# Side-chain swaps in a minibinder against TumE

The binding site on TumE, a toxin from Nostocales, poses a problem of mixed chemistry. Its strands and helices carry oily and aromatic side chains alongside charged residues and polar backbone groups. A binder has to cover the oily parts without leaving polar groups cut off from water and short of partners.

The target sequence: MSRKIIQGYLDEVEQLLINCSNVYIEEYSAVILTPERANLRIRIRFAIKYLLAVSEAFVVVNNQIEYVDYRYHFQAHIPHPPVSQSVISDF

The starting 90-residue minibinder: MSEEKLKKLEEKLKEAEEKEKKLMKKYPNRETIVRLLYNIAYAEVFGITEIDVSFSKKGGSSSGGSPPPASAEVLADVIKIVKDYVKKNQ

Structure prediction before any mutation:
């Protein structure tokens, strides 16, 4: 029963991402670790220089999904110089 | 800090506070969303290009309140917040 709850949540997330307009999904990774526990990683690009990275670890408790931990990492990327990649390491 | 940057910070924090009120009515136990809004305002004023907001349940303790329920609506709202930020700053 807990595995179906996890799959239901993952299906809902997938539908949300499929229906998102004007974004690019760079990464989607869902790993079911146990019948009651899973990890989810998503990287969403909003434009060439804007990235949202989502990491969720969750567990089924009382037939509901609860976060064990989560991390939202938003990057408003400063453009890399187009000249040389070796110079970037000093910035 | 210059007066110009301080005024801009105050404006952005005021905007985030208004959004916080709406989000707290919708998600009363979602401090992570509130922190994201404040961190975006701070980063925008100071030109900081990365914002990292995290939560970790340590030691199995439940004394710090209820664990937040997982919901695709939370992710949808985070995506909307980021979309609005990107639109304002293109």
């Amino acid at each position: 029963m807990s595995r179906k709850i996890i799959q239901g949540y993952l299906d809902e997330v997938e539908q949300l991402l499929i229906n998102c307009s004007n974004v690019y999904i760079e990464e989607y990774s869902a790993v079911i670790l146990t019948p009651e526990r899973a990890n989810l990683r998503i990287r969403i690009r909003f434009a060439i220089k804007y990235l949202l990275a989502v990491s969720e670890a969750f567990v089924v408790v009382n037939n509901q999904i609860e976060y064990v931990d989560y991390r939202y990492h938003f990057q408003a990327h400063i453009p890399h110089p187009p000249v040389s990649q070796s110079v970037i390491s000093d910035f | 800090m210059s007066e110009e940057k301080l005024k801009k910070l105050e404006e952005k924090l005021k905007e985030a506070e208004e959004k916080e009120k709406k989000l707290m009515k919708k998600y009363p136990n979602r401090e992570t969303i509130v922190r994201l809004l404040y961190n975006i305002a701070y980063a925008e004023v100071f030109g900081i290009t990365e914002i990292d907001v995290s939560f970790s349940k340590k030691g199995g303790s439940s004394s710090g309140g209820s664990p937040p329920p997982a919901s695709a609506e939370v992710l949808a709202d985070v995506i909307k917040i980021v979309k609005d930020y990107v639109k304002k700053n293109q």

All structures and changes in binding described here came from computation, not measurement.

1. Y85F removed a hydroxyl from the binder's third helix, where the tyrosine lay against target Y50 and F74. In a word, the prediction was neutral. Phenylalanine kept both contacts, suggesting that the hydroxyl added little, and the starting design remained the current lead.

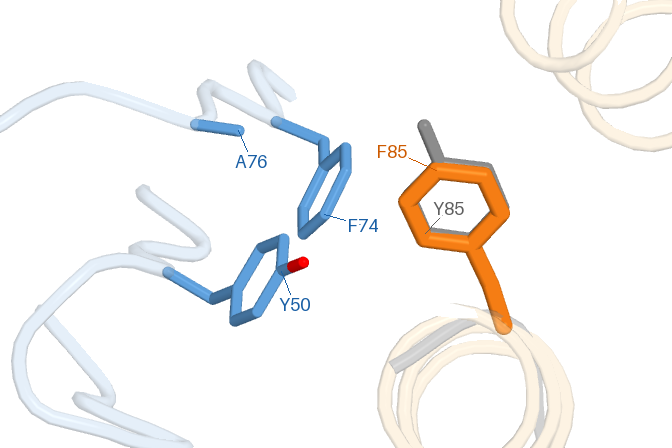
Y85F beside target Y50, F74 and A76, with the old side chain in gray, the new one in orange and target residues in blue. Throughout, dashed lines are the polar contacts of just the one model drawn; the text goes by what most predictions agree on, which may be fewer bonds.

2. I51A shortened a side chain on the binder's first strand that rested on target F74. The mutant was predicted to stick about as well as the current lead and was set aside. Alanine made a backbone hydrogen bond with target F74, and binder I40 moved against that ring, perhaps making up for the lost bulk.

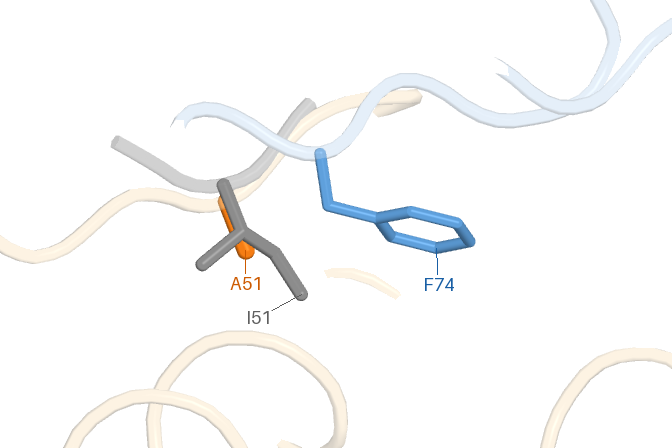
I51A beside target F74.

3. P67S replaced a binder loop proline that touched target E66. The swap had essentially no effect on predicted binding and was not kept. Serine found no lasting partner, so the proline's contact was probably worth little.

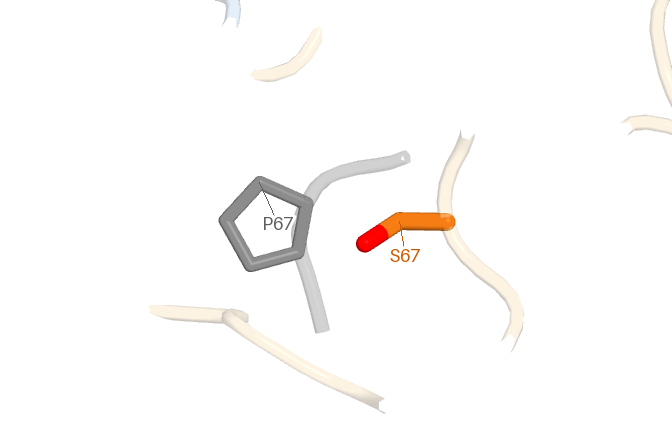
P67S, with the old binder overlaid on the new pose and no target residue near enough to draw.

4. T32Y put a ring on the binder's second helix, where threonine touched target Y70 and Y72 and hydrogen-bonded to the former. The computed verdict was a probable wash, so threonine stayed. Tyrosine touched both rings but lost the hydrogen bond, possibly an even trade for its larger surface.

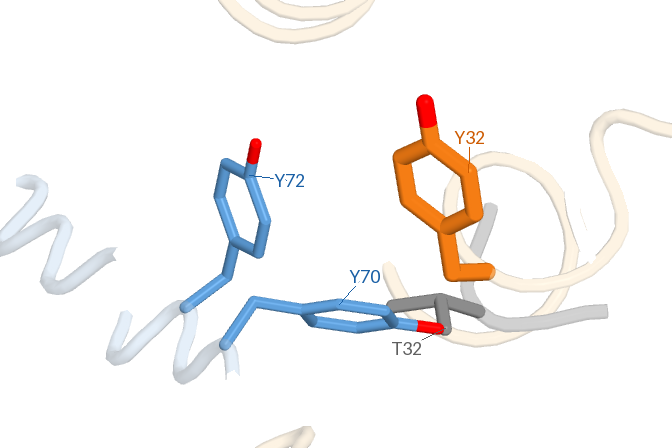
T32Y beside target Y70 and Y72.

5. D52Y replaced an aspartate on the binder's strand that only grazed target H73. Taken alone, this mutant was expected to bind about as tightly as the current lead. Tyrosine settled against the histidine, apparently to little benefit, and was not carried forward.

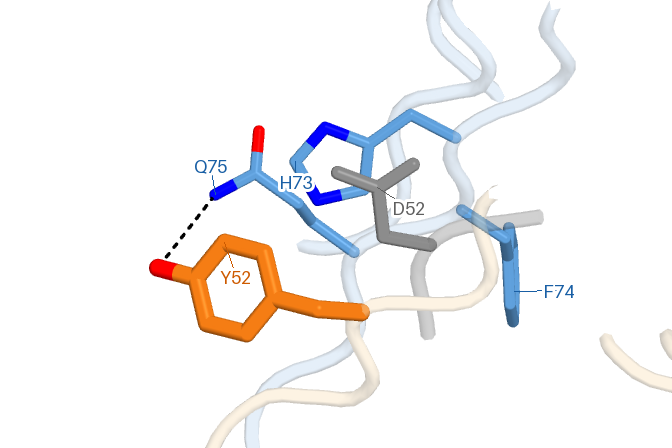
D52Y near target H73, F74 and Q75, with the old binder overlaid on the new pose.

6. R30F changed a binder loop arginine that had no stable contact with the target. If I had to sum up the prediction, it would be "far better". Phenylalanine lay against target Y70 and Y72, whose rings probably suited an aromatic neighbor more than a flexible, charged one. Elsewhere, binder V53 gained contact with target Y72, and binder K57 formed a salt bridge with target E66. This mutant became the current lead.

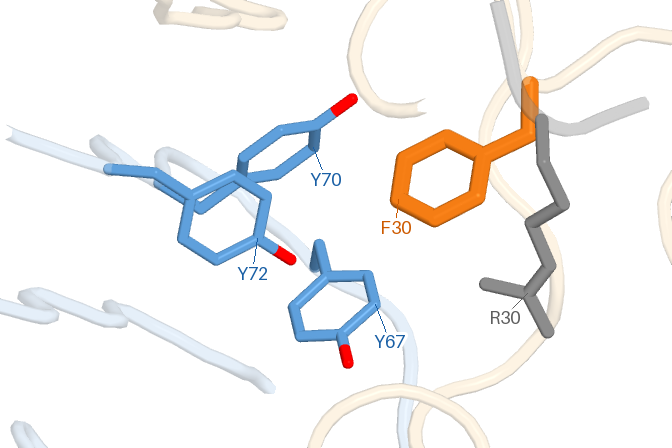
R30F beside target Y67, Y70 and Y72.

7. E50D shortened an acidic side chain on the binder's strand that touched and hydrogen-bonded to target H73 and Q75. The binder bearing it was predicted to stick worse than the current lead and was dropped. Aspartate held on to target H73 but lost Q75, suggesting that the same charge needed a longer reach.

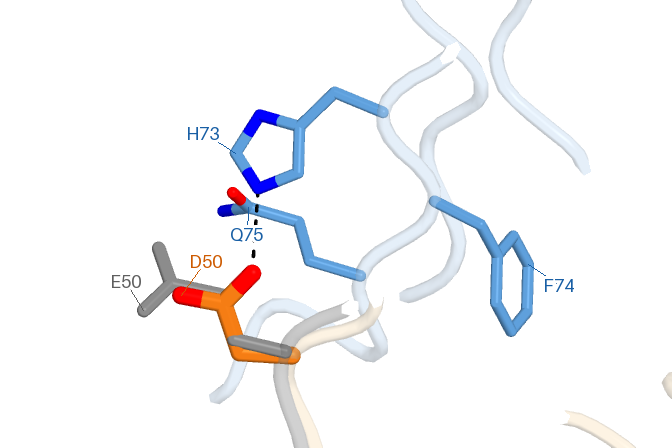
E50D beside target H73, F74 and Q75.

8. F55Y added a hydroxyl to a binder strand residue that leaned on target Y70 and shared a backbone hydrogen bond with it. The swap improved predicted binding and joined R30F in the current lead. Tyrosine made the same contacts as phenylalanine, so they do not explain the gain.

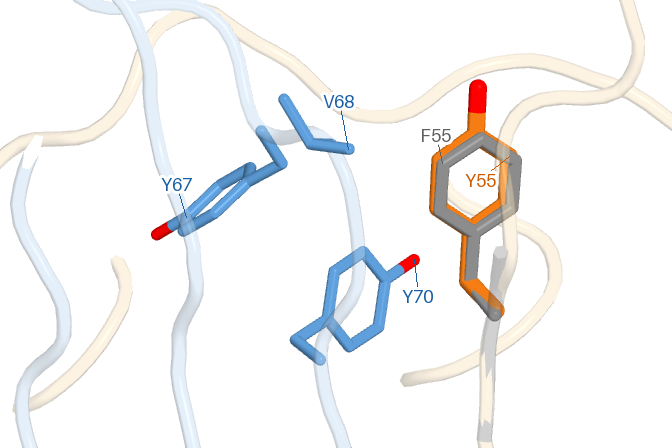
F55Y beside target Y67, V68 and Y70.

9. V86N put an amide on the binder's third helix, where valine sat against target F46 and Y50. The computed result was a probable impairment, and valine stayed. Asparagine reached both rings, but likely paid a price for shedding water next to them.

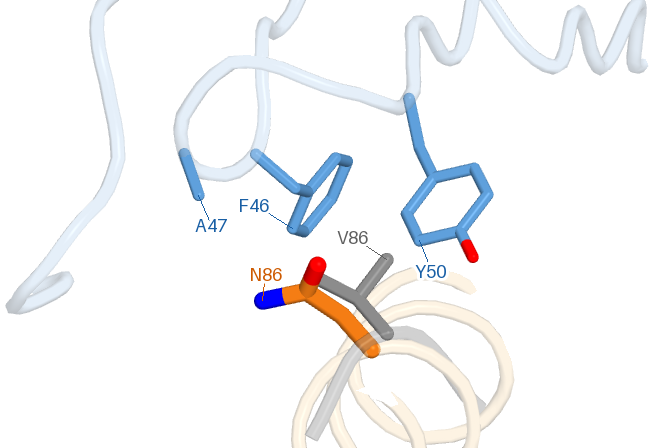
V86N beside target F46, A47 and Y50.

10. D52Y returned in a binder whose aspartate now touched target R71 and H73, forming a salt bridge with the arginine. By prediction, this mutant might well bind as tightly as the current lead, and it was not adopted. Tyrosine kept both neighbors and hydrogen-bonded to the arginine, which may have offset the lost salt bridge.

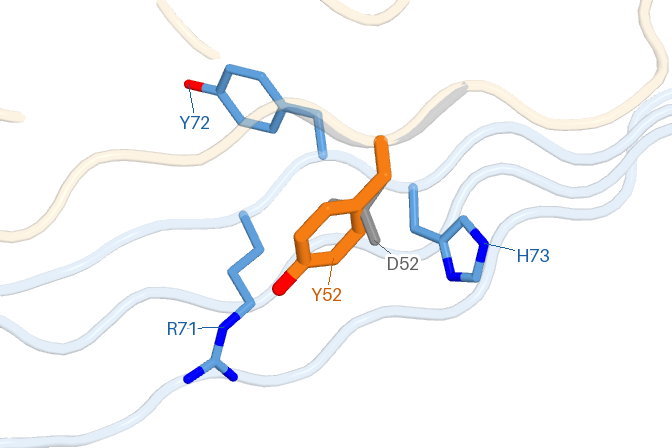
D52Y beside target R71, Y72 and H73.

11. I51T placed a smaller, more polar residue on the binder's strand, where isoleucine now met target F74 through both packing and a backbone hydrogen bond. In a word, the computed effect was neutral, so isoleucine stayed. Threonine preserved both interactions, perhaps because it shares isoleucine's branching near the backbone, a shape that suits strands.

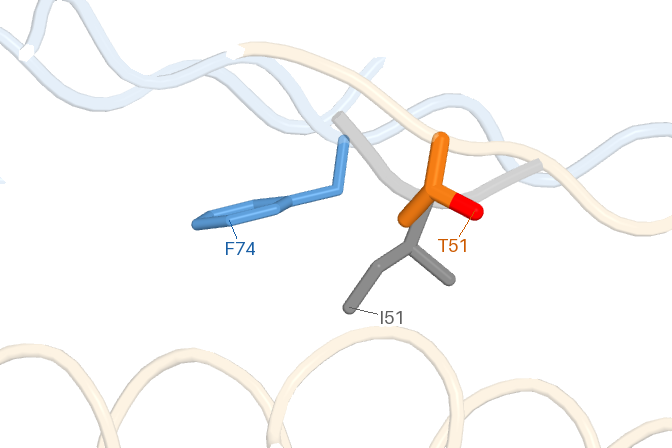
I51T beside target F74.

12. A70S added a hydroxyl to a binder loop alanine that nestled among target Y9, I65 and Y67, with a backbone hydrogen bond to I65. The mutant was predicted to stick less well than the current lead and was discarded. Serine held none of those contacts steadily, suggesting that this small, oily niche disfavored a polar group.

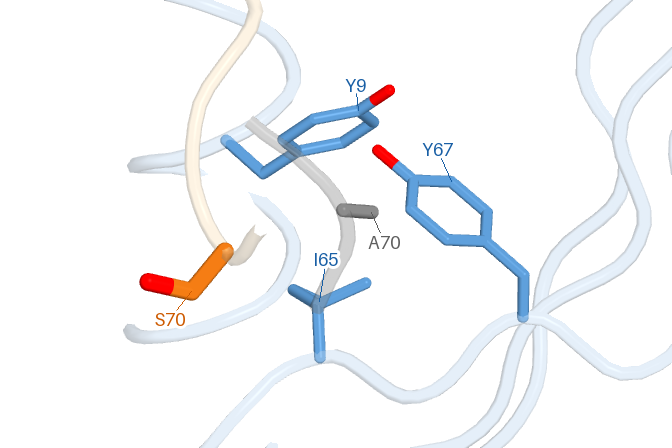
A70S beside target Y9, I65 and Y67.

13. V82K introduced a charge on the binder's third helix, where valine touched target F46, L52 and F74. The swap greatly weakened predicted binding and was rejected. No reliable bound arrangement emerged, so the lysine's contacts are unknown. A long, charged side chain probably could not be accommodated in that hydrophobic cluster.

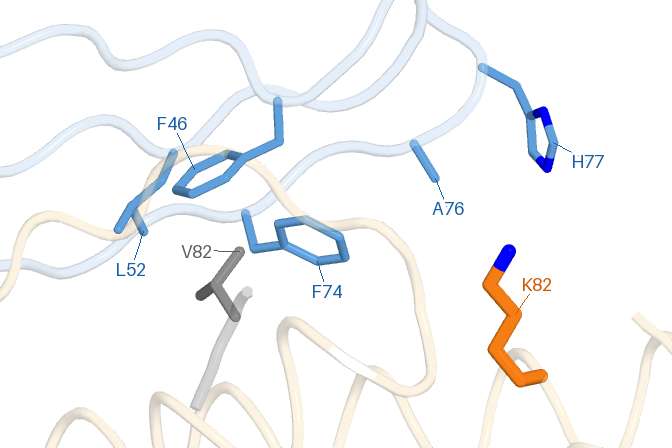
V82K overlaid on the earlier design's pose, near target F46, L52, F74, A76 and H77.

14. I51A was tried again, now with the binder's isoleucine both resting on target F74 and bonded to its backbone. The modelled verdict was a probable impairment, leaving the current lead unchanged. Alanine kept both interactions. Binder F30 lost touch with target Y72, but that also happened with the neutral threonine swap, so the contacts leave the result unexplained. Alanine's weaker preference for strands may have mattered more in this background.

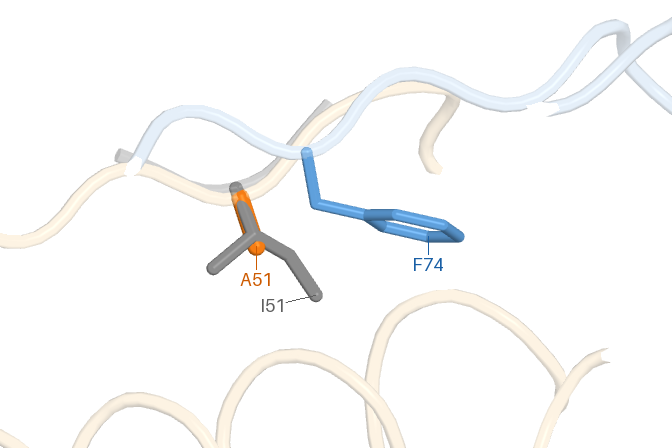
I51A beside target F74.

15. V53Y enlarged a binder strand residue that lay against target Y72 and hydrogen-bonded to its backbone. Taken alone, the mutant was expected to bind far less tightly than the current lead, and it was dropped. Tyrosine only brushed that target residue and the backbone bond was gone, as though the ring were too bulky to let the strands pair there.

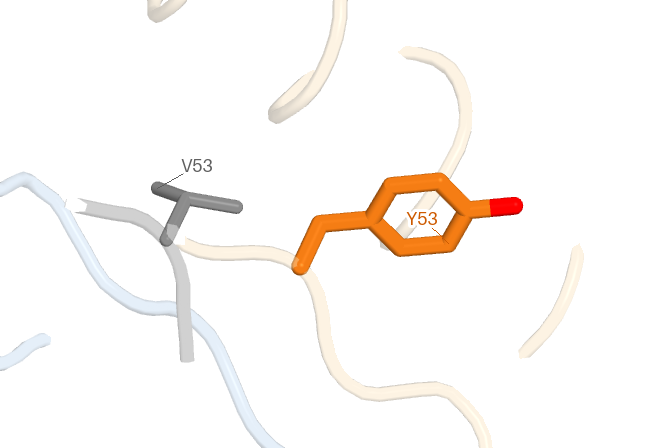
V53Y, with the old binder overlaid on the new pose and no target residue near enough to draw.

16. P67S came up again, with the binder's loop proline now resting on target Y67 and Y70. Summed up in a word, the prediction was "better", and the swap entered the current lead. Serine touched and hydrogen-bonded to target Y70, while binder S71 and V74 picked up contacts with target Y67. The intervening swaps may have positioned the loop to give serine the partner it lacked in mutant 3.

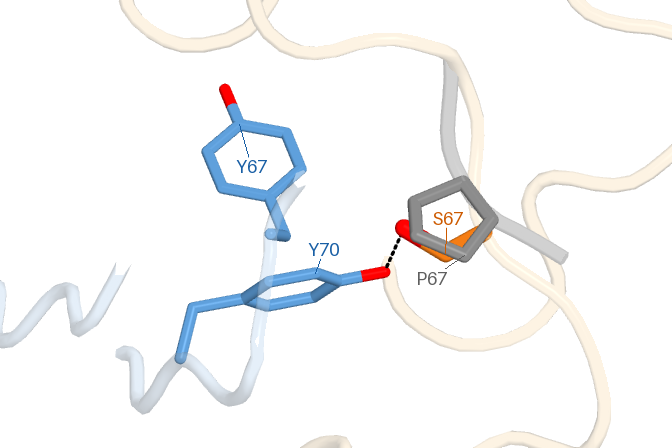
P67S beside target Y67 and Y70.

17. E50D was repeated where the binder's glutamate touched target H73 and Q75 and hydrogen-bonded to the histidine. The binder bearing it was predicted to stick far worse than the current lead and was not kept. Aspartate touched target H77 instead, the pose shifted, and binder T49 lost its backbone bond to target A76. Again, the shorter side chain seemed unable to span both original partners.

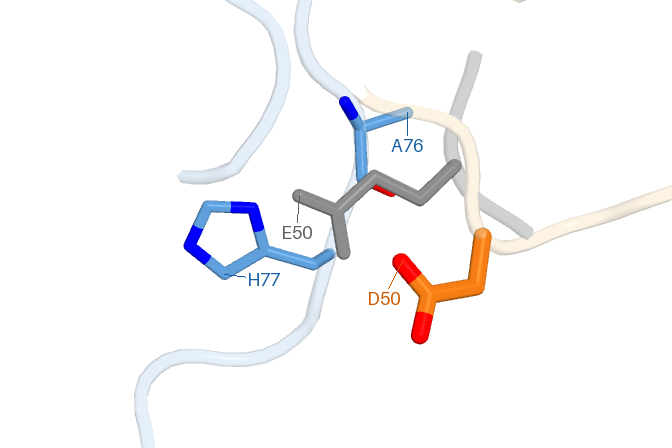
E50D near target A76 and H77, with the old binder overlaid on the new pose.

The best design overall carried R30F, F55Y and P67S. It was predicted to bind far better than the start, with a confidently modelled interface.

Its sequence: MSEEKLKKLEEKLKEAEEKEKKLMKKYPNFETIVRLLYNIAYAEVFGITEIDVSYSKKGGSSSGGSSPPASAEVLADVIKIVKDYVKKNQ

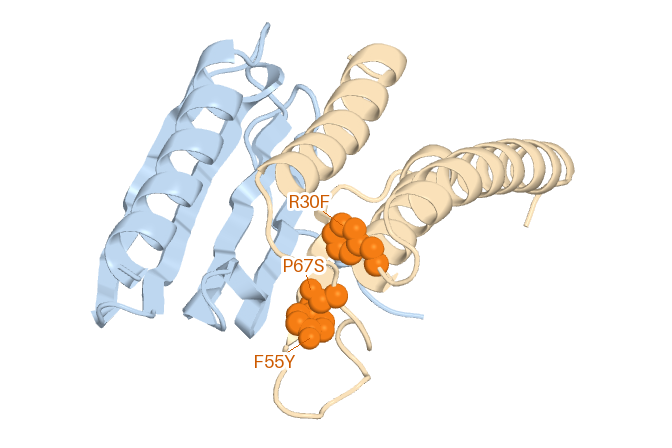
The final complex, with the target in pale blue, the binder in pale orange and side chains that differ from the start as orange spheres.

Against TumE, the predictions favor a binder that pairs a strand with the target's backbone at Y70, Y72, F74 and A76. Along that binder strand, they prefer glutamate's reach at 50, a branched isoleucine or threonine at 51, a compact valine at 53 and tyrosine at 55. In the binder's loops, they favor phenylalanine at 30 and, with F30 and Y55 present, serine at 67, both meeting target Y70. Alanine is preferred to serine at binder position 70.

The predictions also favor a nonpolar helix face, with binder V82 and V86 covering the patch formed by target F46, Y50, L52 and F74. Binder positions 32, 52 and 85 tolerated the aromatic swaps tried. The binder changes to avoid, by these predictions, are charge at 82, polar groups at 70 or 86, a bulky ring at 53, a shorter acid at 50 and, in the improved background, alanine at 51.